Edits to a helical minibinder against a DUF4358 domain

The surface this binder covers, on a DUF4358 domain-containing protein from Eubacteriales, is built from a helix bearing a tryptophan and two tyrosines, a neighboring strand that runs into a loop of small residues, and a second helical stretch contributing an isoleucine. Two arginines lie on one flank, and an aspartate and a lysine on the other. All the structures and binding changes described here come from prediction, and none was measured in the lab.

Target sequence: MTSSVKYIRRACCGALAILSLTACGKSSMSLDPAETVEQMKDKLTFTDQMTVVDMEGALRIYGVDEALVSDCAALRGSGATAENFSVWKTANEQDAEELEDQLENFLQSWIDGYSDYKPEEVPKLESAVLTQEDHYVILCVSADNEAAETYIDDLLDA

Starting binder, 65 residues: QDEEFEQAEELLAEMVKLREFMERKMEQGGLSGSRLKTLMMILEFAAEQFDIHFEAYLERKAAAQ

Modelled complex:
């Protein structure tokens, strides 16, 4: 009866992933956040001017606990849109789970801010792709999050 | 007009709109907490992007003299 709230927040969906992805077996996956950001910049749909941001900048933007993060990189927009993209690497899956929770806090903060400032950007934030695979987390707020989810799924299956 | 200059001008206009919005919200009984932090970050983003475009414009003008 109260499960709907958990579905919406999805940060605690580790159990859901077990139901869906037990056949994954991707413990040997390795992504380079900086390379991934460069590759996805051209594939994702952005209406804003996107700037590549290094780890120091990404930690500042997203306000996450740096102790959780082994490596990360991001694309940030101009602020005129809510568009952003980030790739995160942690030391282990537990840290990735906590990082995903903190990135949900980021999304809620931006929903609150843009709701007042530019409510037309809020749908992009509400449909954002936020997913964890192994010790990686990926967040995408684009102009076409459905297409972004497909590209991110493909990236994580490679 | 120059594309970099036009983008810088557009960002400046956006920053003015955001500042005016924040002033109105503060007059209405307070803009505080996480909302203020988020809007200040958005304003910072616009300012950083403005600097990128404006520096690119100035560099091109210097090279074309």

The binder's second helix supplies most of the contacts, running from Arg35 beside target Asp116, through Ile42 against target Gly79 and Tyr114, to Glu48 between target Arg60 and Arg76. Its first helix adds Glu14, Leu18 and Phe21 around target Tyr117. Each variant makes one edit to the template, meaning the best design so far, and is compared with it. Edits always name binder residues.

Phe45Leu gives a large predicted gain in binding. In the middle of the second helix, the phenylalanine lies against target Ile61, Arg76 and Trp110, with a backbone hydrogen bond to Arg76. Leucine keeps Ile61 and Trp110 but lets go of Arg76. Elsewhere, binder Met41 reaches target Arg60, Thr38 loses its hydrogen bond to the backbone of target Ser109, and Leu39 leaves target Tyr117. The gain probably reflects fit, with a smaller aliphatic group settling into this hydrophobic patch more easily than a rigid ring. The template now carries Leu45.

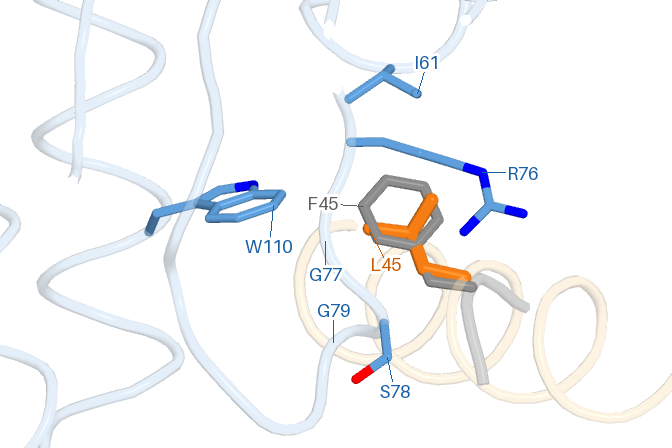
Phe45Leu beside target Ile61, Arg76 and Trp110, with the old side chain in gray, the new one in orange and target residues in blue. Each close-up shows one of several predicted models, with close polar atoms joined by dashes; the description keeps to bonds found in a majority of the models.

Leu45His is strongly disfavored by the calculation. The model can no longer place the binder with confidence, so there are no trustworthy new contacts to describe. Histidine's nitrogens need hydrogen-bond partners, and the nonpolar faces of target Ile61 and Trp110 are presumably a poor substitute for water.

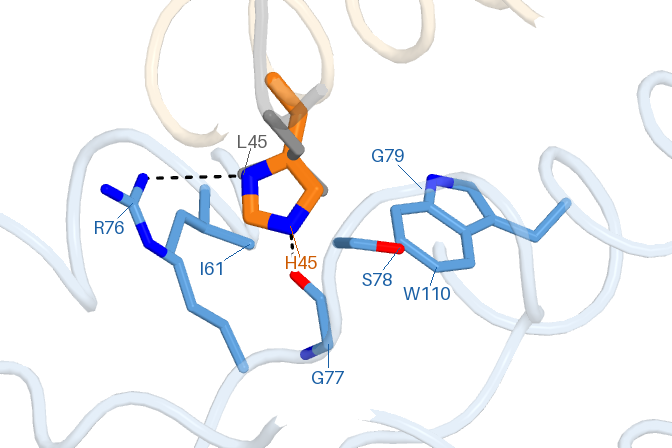
Leu45His, shown with target Ile61, Arg76, Ser78 and Trp110.

Thr38Tyr, earlier in the same helix, brings a large predicted loss. The threonine touches target Trp110, while tyrosine spreads across Trp110, Gly113 and Tyr114. Binder Ile42 also meets Trp110, but Leu39 comes away from target Gly113. The ring may be too bulky for a place where the two helices approach closely, so that its extra contact comes at the expense of how its neighbors sit. Thr38 stays.

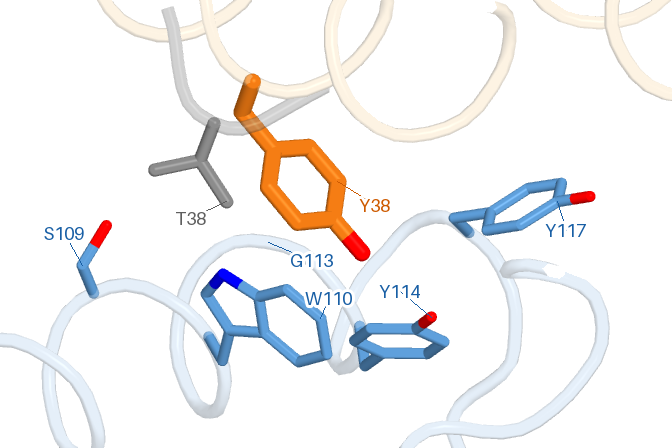
Thr38Tyr alongside target Trp110, Gly113 and Tyr114.

Leu45Glu is computed to be highly unfavorable. As with histidine, no reliable binding arrangement emerges. Target Arg76 is close enough to make an acid look plausible, but the leucine's partners are Ile61 and Trp110, and burying a carboxylate against them would be costly. Together, the variants at 45 suggest a site that needs a nonpolar side chain of moderate size.

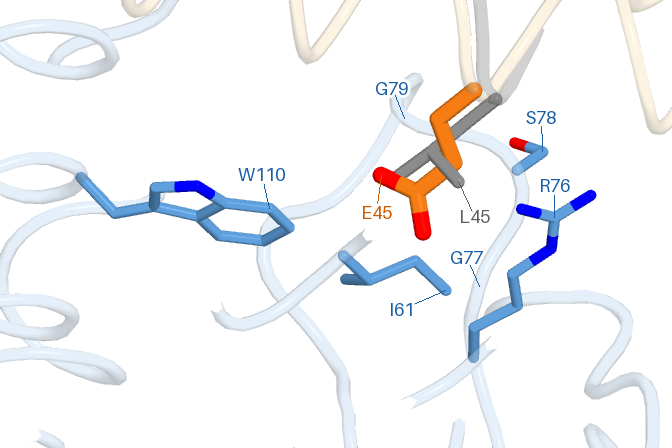
Leu45Glu with the surrounding target residues, including Ile61, Arg76 and Trp110.

On the first helix, Leu18His produces a predicted loss. Leucine rests against the ring of target Tyr117. Histidine preserves that contact and adds a hydrogen bond to the tyrosine, while binder Lys25 meets target Asp116 and Leu45 meets target Gly79. These additions do not explain a loss. One possibility is that the hydrogen bond fails to repay the cost of putting a polar group in a sheltered position.

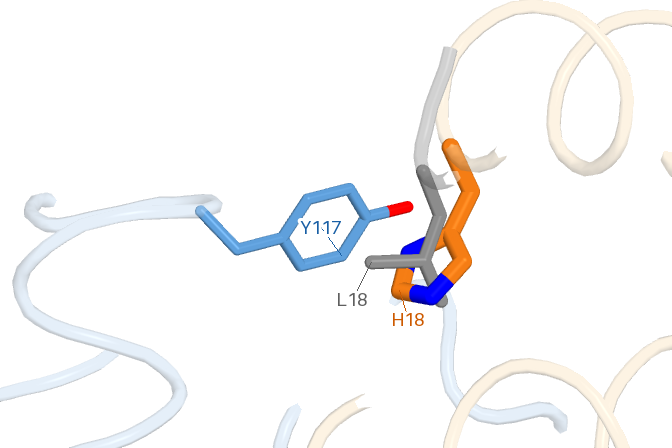
Leu18His next to target Tyr117.

The calculation heavily disfavors Leu18Arg. The longer side chain hydrogen bonds to target Tyr117 and the backbone of Ser78, and lies against Gly79 and Tyr117. Binder Thr38 recovers its bond to target Ser109, but Glu14 loses its salt bridge to target Lys118, and binder Gln49 its hydrogen bond to target Arg76. Both polar replacements at 18 thus fare worse than leucine, the charged one more so, which suggests that nonpolar cover for Tyr117 matters more here than hydrogen bonding. The template keeps Leu18.

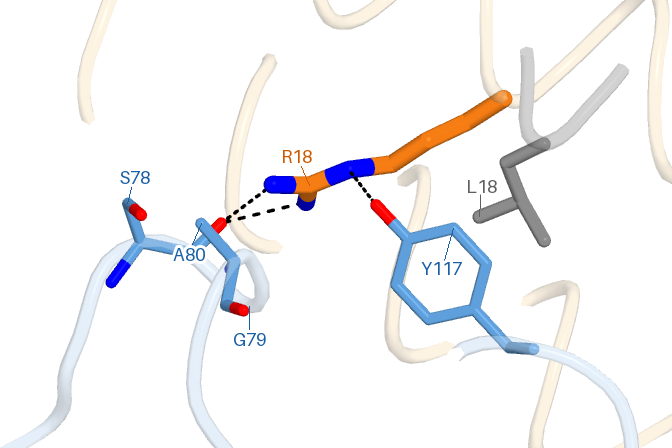
Leu18Arg with target Ser78, Gly79, Ala80 and Tyr117.

Gln49Leu, farther along the second helix, is computed to be unfavorable. In this template the binder's glutamine hydrogen bonds to target Thr51 and Arg76 and touches Ser78. Leucine contacts all three but cannot form those bonds. The pose also shifts: binder Leu39 and Leu45 regain target Tyr117 and Arg76, respectively, but Met41 leaves target Arg60 and Ile61, and the backbone hydrogen bond between Ala46 and target Ser78 disappears. A branched hydrophobe seems poorly suited to this polar edge, and the edit is dropped.

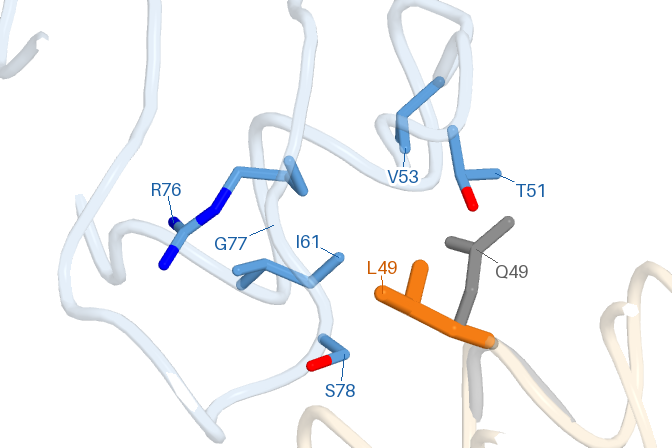
Gln49Leu near target Thr51, Arg76 and Ser78, with the old binder superposed on the new pose.

With Thr38Ile, the prediction is a loss. Isoleucine touches target Ser109 in place of the threonine's contact with Trp110. It retains the branched shape but is larger and lacks the hydroxyl. Since the template's threonine has no hydrogen bond to Ser109, a broken bond is an unlikely explanation. Taken with the tyrosine result, this points toward limited room at 38.

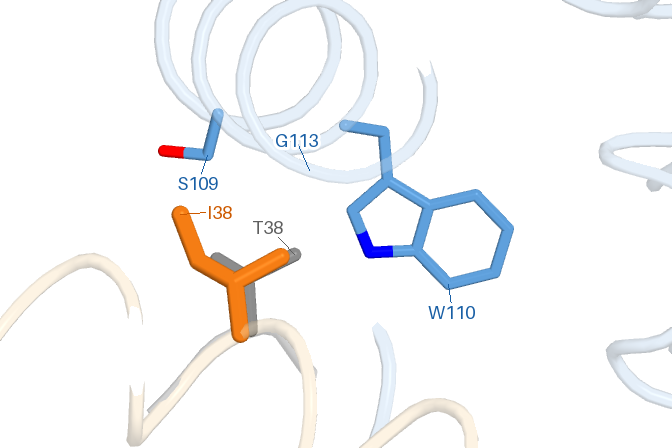
Thr38Ile beside target Ser109, Trp110 and Gly113.

Ala46Ile is favored by the calculation. The alanine's contribution is its backbone hydrogen bond to the backbone of target Ser78. Isoleucine keeps this and extends to Gly79, Ala80 and Tyr117, apparently filling space between the loop and the tyrosine that a methyl group leaves open. Binder Leu45 regains its contact and backbone bond with target Arg76, and Thr38 touches target Ser109. The gain comes even though Ile42 leaves target Gly79 and binder Gln49 loses its bonds to target Thr51 and Arg76. Ile46 joins Leu45 in the template.

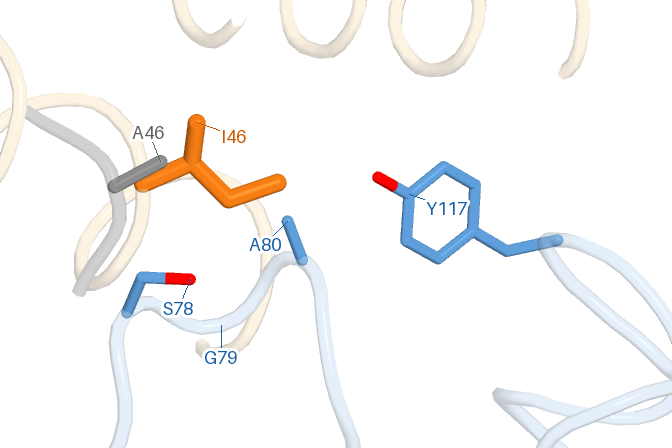
Ala46Ile among target Ser78, Gly79, Ala80 and Tyr117.

Gln49Met leaves predicted binding essentially unchanged. The binder's glutamine now only leans on target Ser78, and methionine does the same while also reaching Arg76. The contrast with leucine may arise because this template has no hydrogen bonds at 49 to lose, or because an unbranched chain adapts more easily. Both template and side chain differ, so the two explanations cannot be separated. Glutamine is retained.

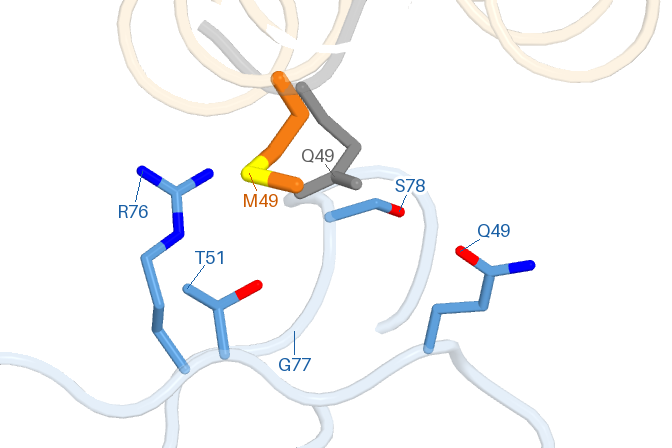
The binder's Gln49Met edit with target Gln49, Thr51, Arg76 and Ser78.

His53Asn is computed to be neutral. One turn farther on, the histidine only grazes the target's own Gln49, whereas asparagine hydrogen bonds to it. At the rim of an interface such a bond competes with water and may be worth little. The edit is not carried forward.

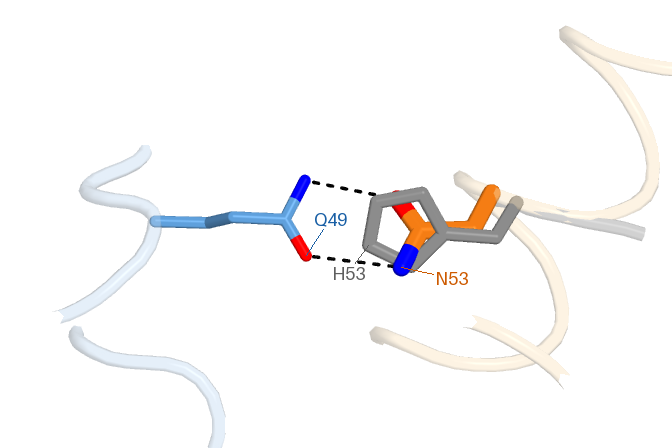
His53Asn opposite target Gln49.

Ile46Thr results in a predicted loss. Threonine keeps the backbone bond to target Ser78 and adds another hydrogen bond to that residue's backbone, but gives up Gly79, Ala80 and Tyr117. The surroundings return to much their state with alanine: binder Ile42 touches target Gly79, binder Gln49 bonds to target Thr51 and Arg76, and Thr38 leaves target Ser109. Since both alanine and threonine fall short of isoleucine, nonpolar bulk is probably what counts at 46.

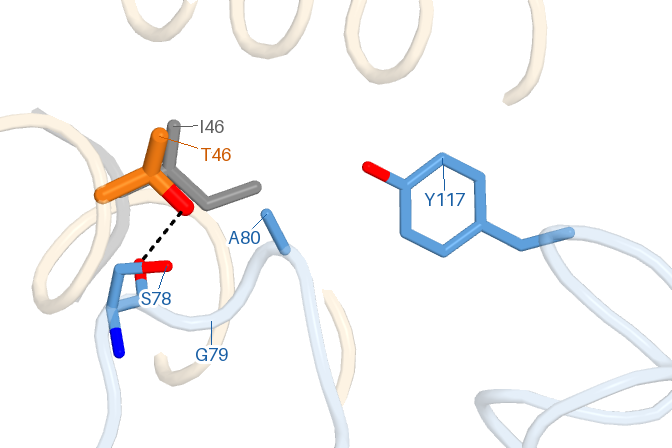
Ile46Thr with target Ser78, Gly79, Ala80 and Tyr117.

The calculation is indifferent to Glu48Leu. The glutamate forms salt bridges with target Arg60 and Arg76, while leucine merely brushes Arg76. Binder Leu45 also loses its hold on that arginine, though binder Gln49 gains a hydrogen bond to it. The salt bridges look important in the structure, but they may be too exposed to contribute much, or the rearrangement may compensate. Glu48 remains.

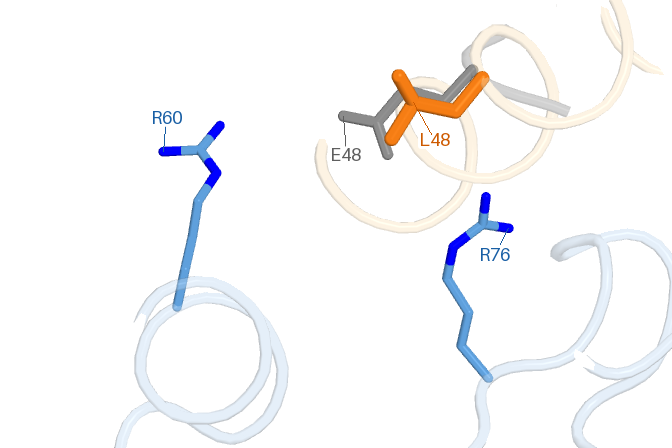
Glu48Leu beside target Arg60 and Arg76.

Glu44Gln likewise makes no appreciable difference to the prediction. This glutamate, a turn before Glu48, has a salt bridge to target Arg60, which dwindles to a marginal contact with the neutral amide. Binder Glu48 is still available to pair with the arginine and may cover for it. The template keeps both acids, and their joint removal is untested.

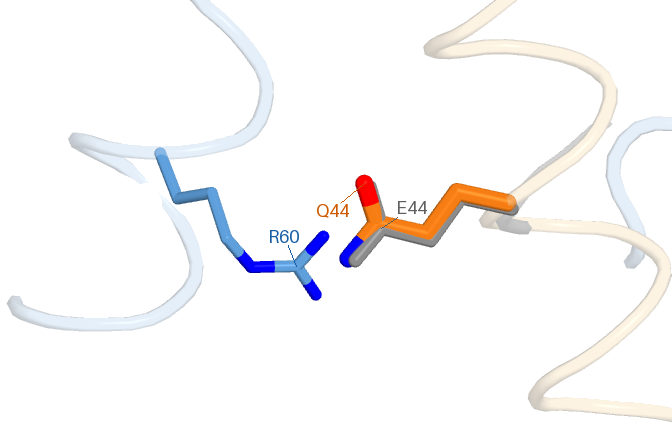
Glu44Gln next to target Arg60.

For His53Phe, computed binding stays about level. Phenylalanine makes fuller contact with target Gln49 than histidine does. With neither a hydrogen bond nor an aromatic contact helping here, position 53 appears too peripheral to have much influence, and it stays histidine.

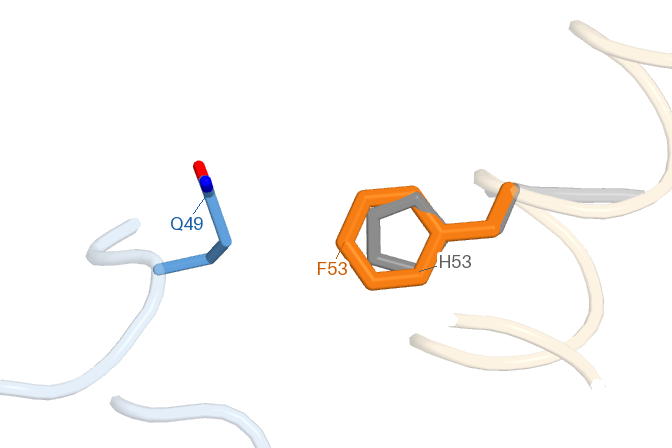
His53Phe alongside target Gln49.

Arg35Tyr, near the start of the second helix, is neither favored nor disfavored by the calculation. Arginine forms a salt bridge with target Asp116. Tyrosine replaces it with a hydrogen bond to the same aspartate and lies against Asp112. The two ways of engaging this acidic patch seem roughly equivalent, and Arg35 is kept.

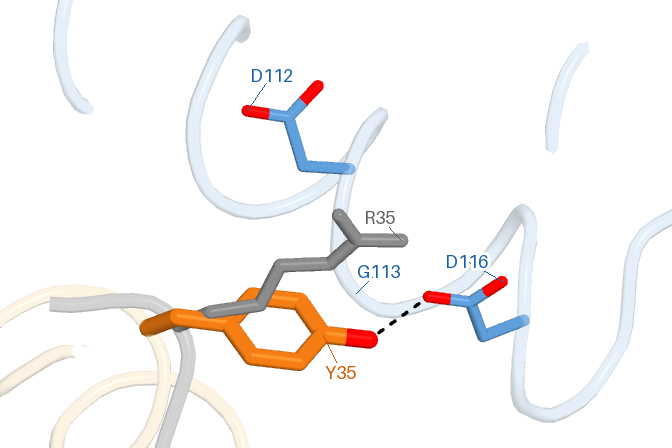
Arg35Tyr with target Asp112, Gly113 and Asp116.

Phe21Ile, on the first helix, yields a predicted gain. In the template the phenyl ring sits against target Asp116, an indifferent partner for a hydrophobic group. Isoleucine contacts Tyr117 instead, and binder Lys25 now meets Asp116 and forms a salt bridge with it. The smaller side chain probably improves both pairings, putting hydrocarbon against the tyrosine and leaving the aspartate to a lysine, though their separate contributions are unknown. Ile21 enters the template.

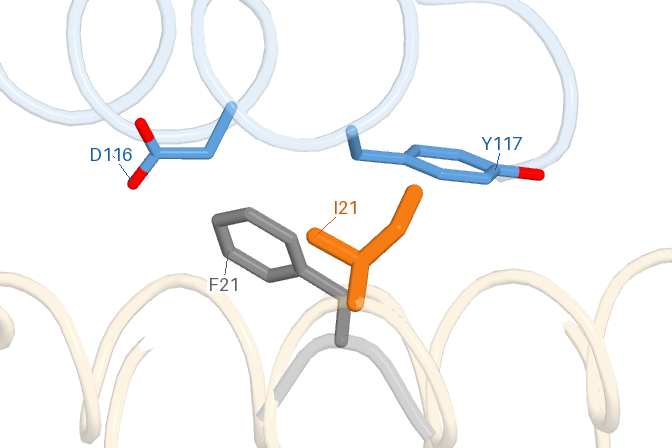
Phe21Ile beside target Asp116 and Tyr117.

The best design overall is Phe21Ile/Phe45Leu/Ala46Ile, which has a confidently modelled interface and a large predicted gain in binding over the start.

Its sequence is: QDEEFEQAEELLAEMVKLREIMERKMEQGGLSGSRLKTLMMILELIAEQFDIHFEAYLERKAAAQ

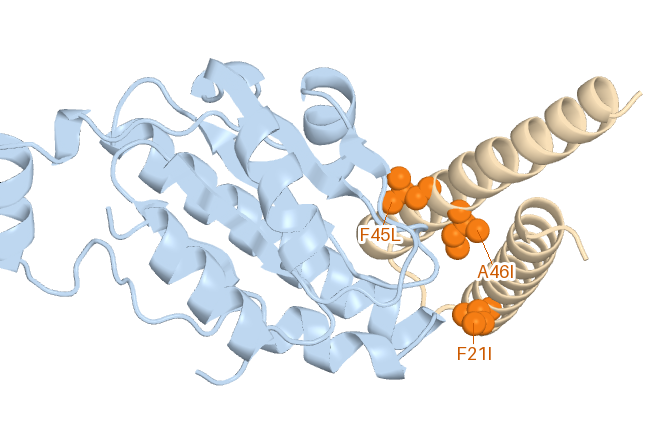
The whole final complex, with the target in pale blue, the binder in pale orange and the side chains that differ from the start as orange spheres.

What the predictions favor against this target is a well-fitted aliphatic core. Binder position 45 does best with leucine against target Ile61 and Trp110, and position 46 with isoleucine against target Gly79, Ala80 and Tyr117, its backbone bonded to Ser78. Leucine at 18 and isoleucine at 21 add nonpolar cover for Tyr117. Binder Leu39 and Ile42 lie along the target helix near Gly113, but their importance is untested. Position 38, beside target Ser109 and Trp110, prefers the small threonine to the larger residues tried.

Around that core, the modelled design pairs Glu14 with target Lys118, Lys25 and Arg35 with target Asp116, and Glu44 and Glu48 with the target's arginines. The single edits tried at 35, 44, 48 and 53 change little, so the rim appears tolerant, although at 49 glutamine or methionine looks safer than leucine. The predictions argue against polar or charged side chains at 18, 45 and 46, phenylalanine at 21 and 45, and extra bulk at 38. They also give no support to trading a snug hydrophobic contact for an additional hydrogen bond.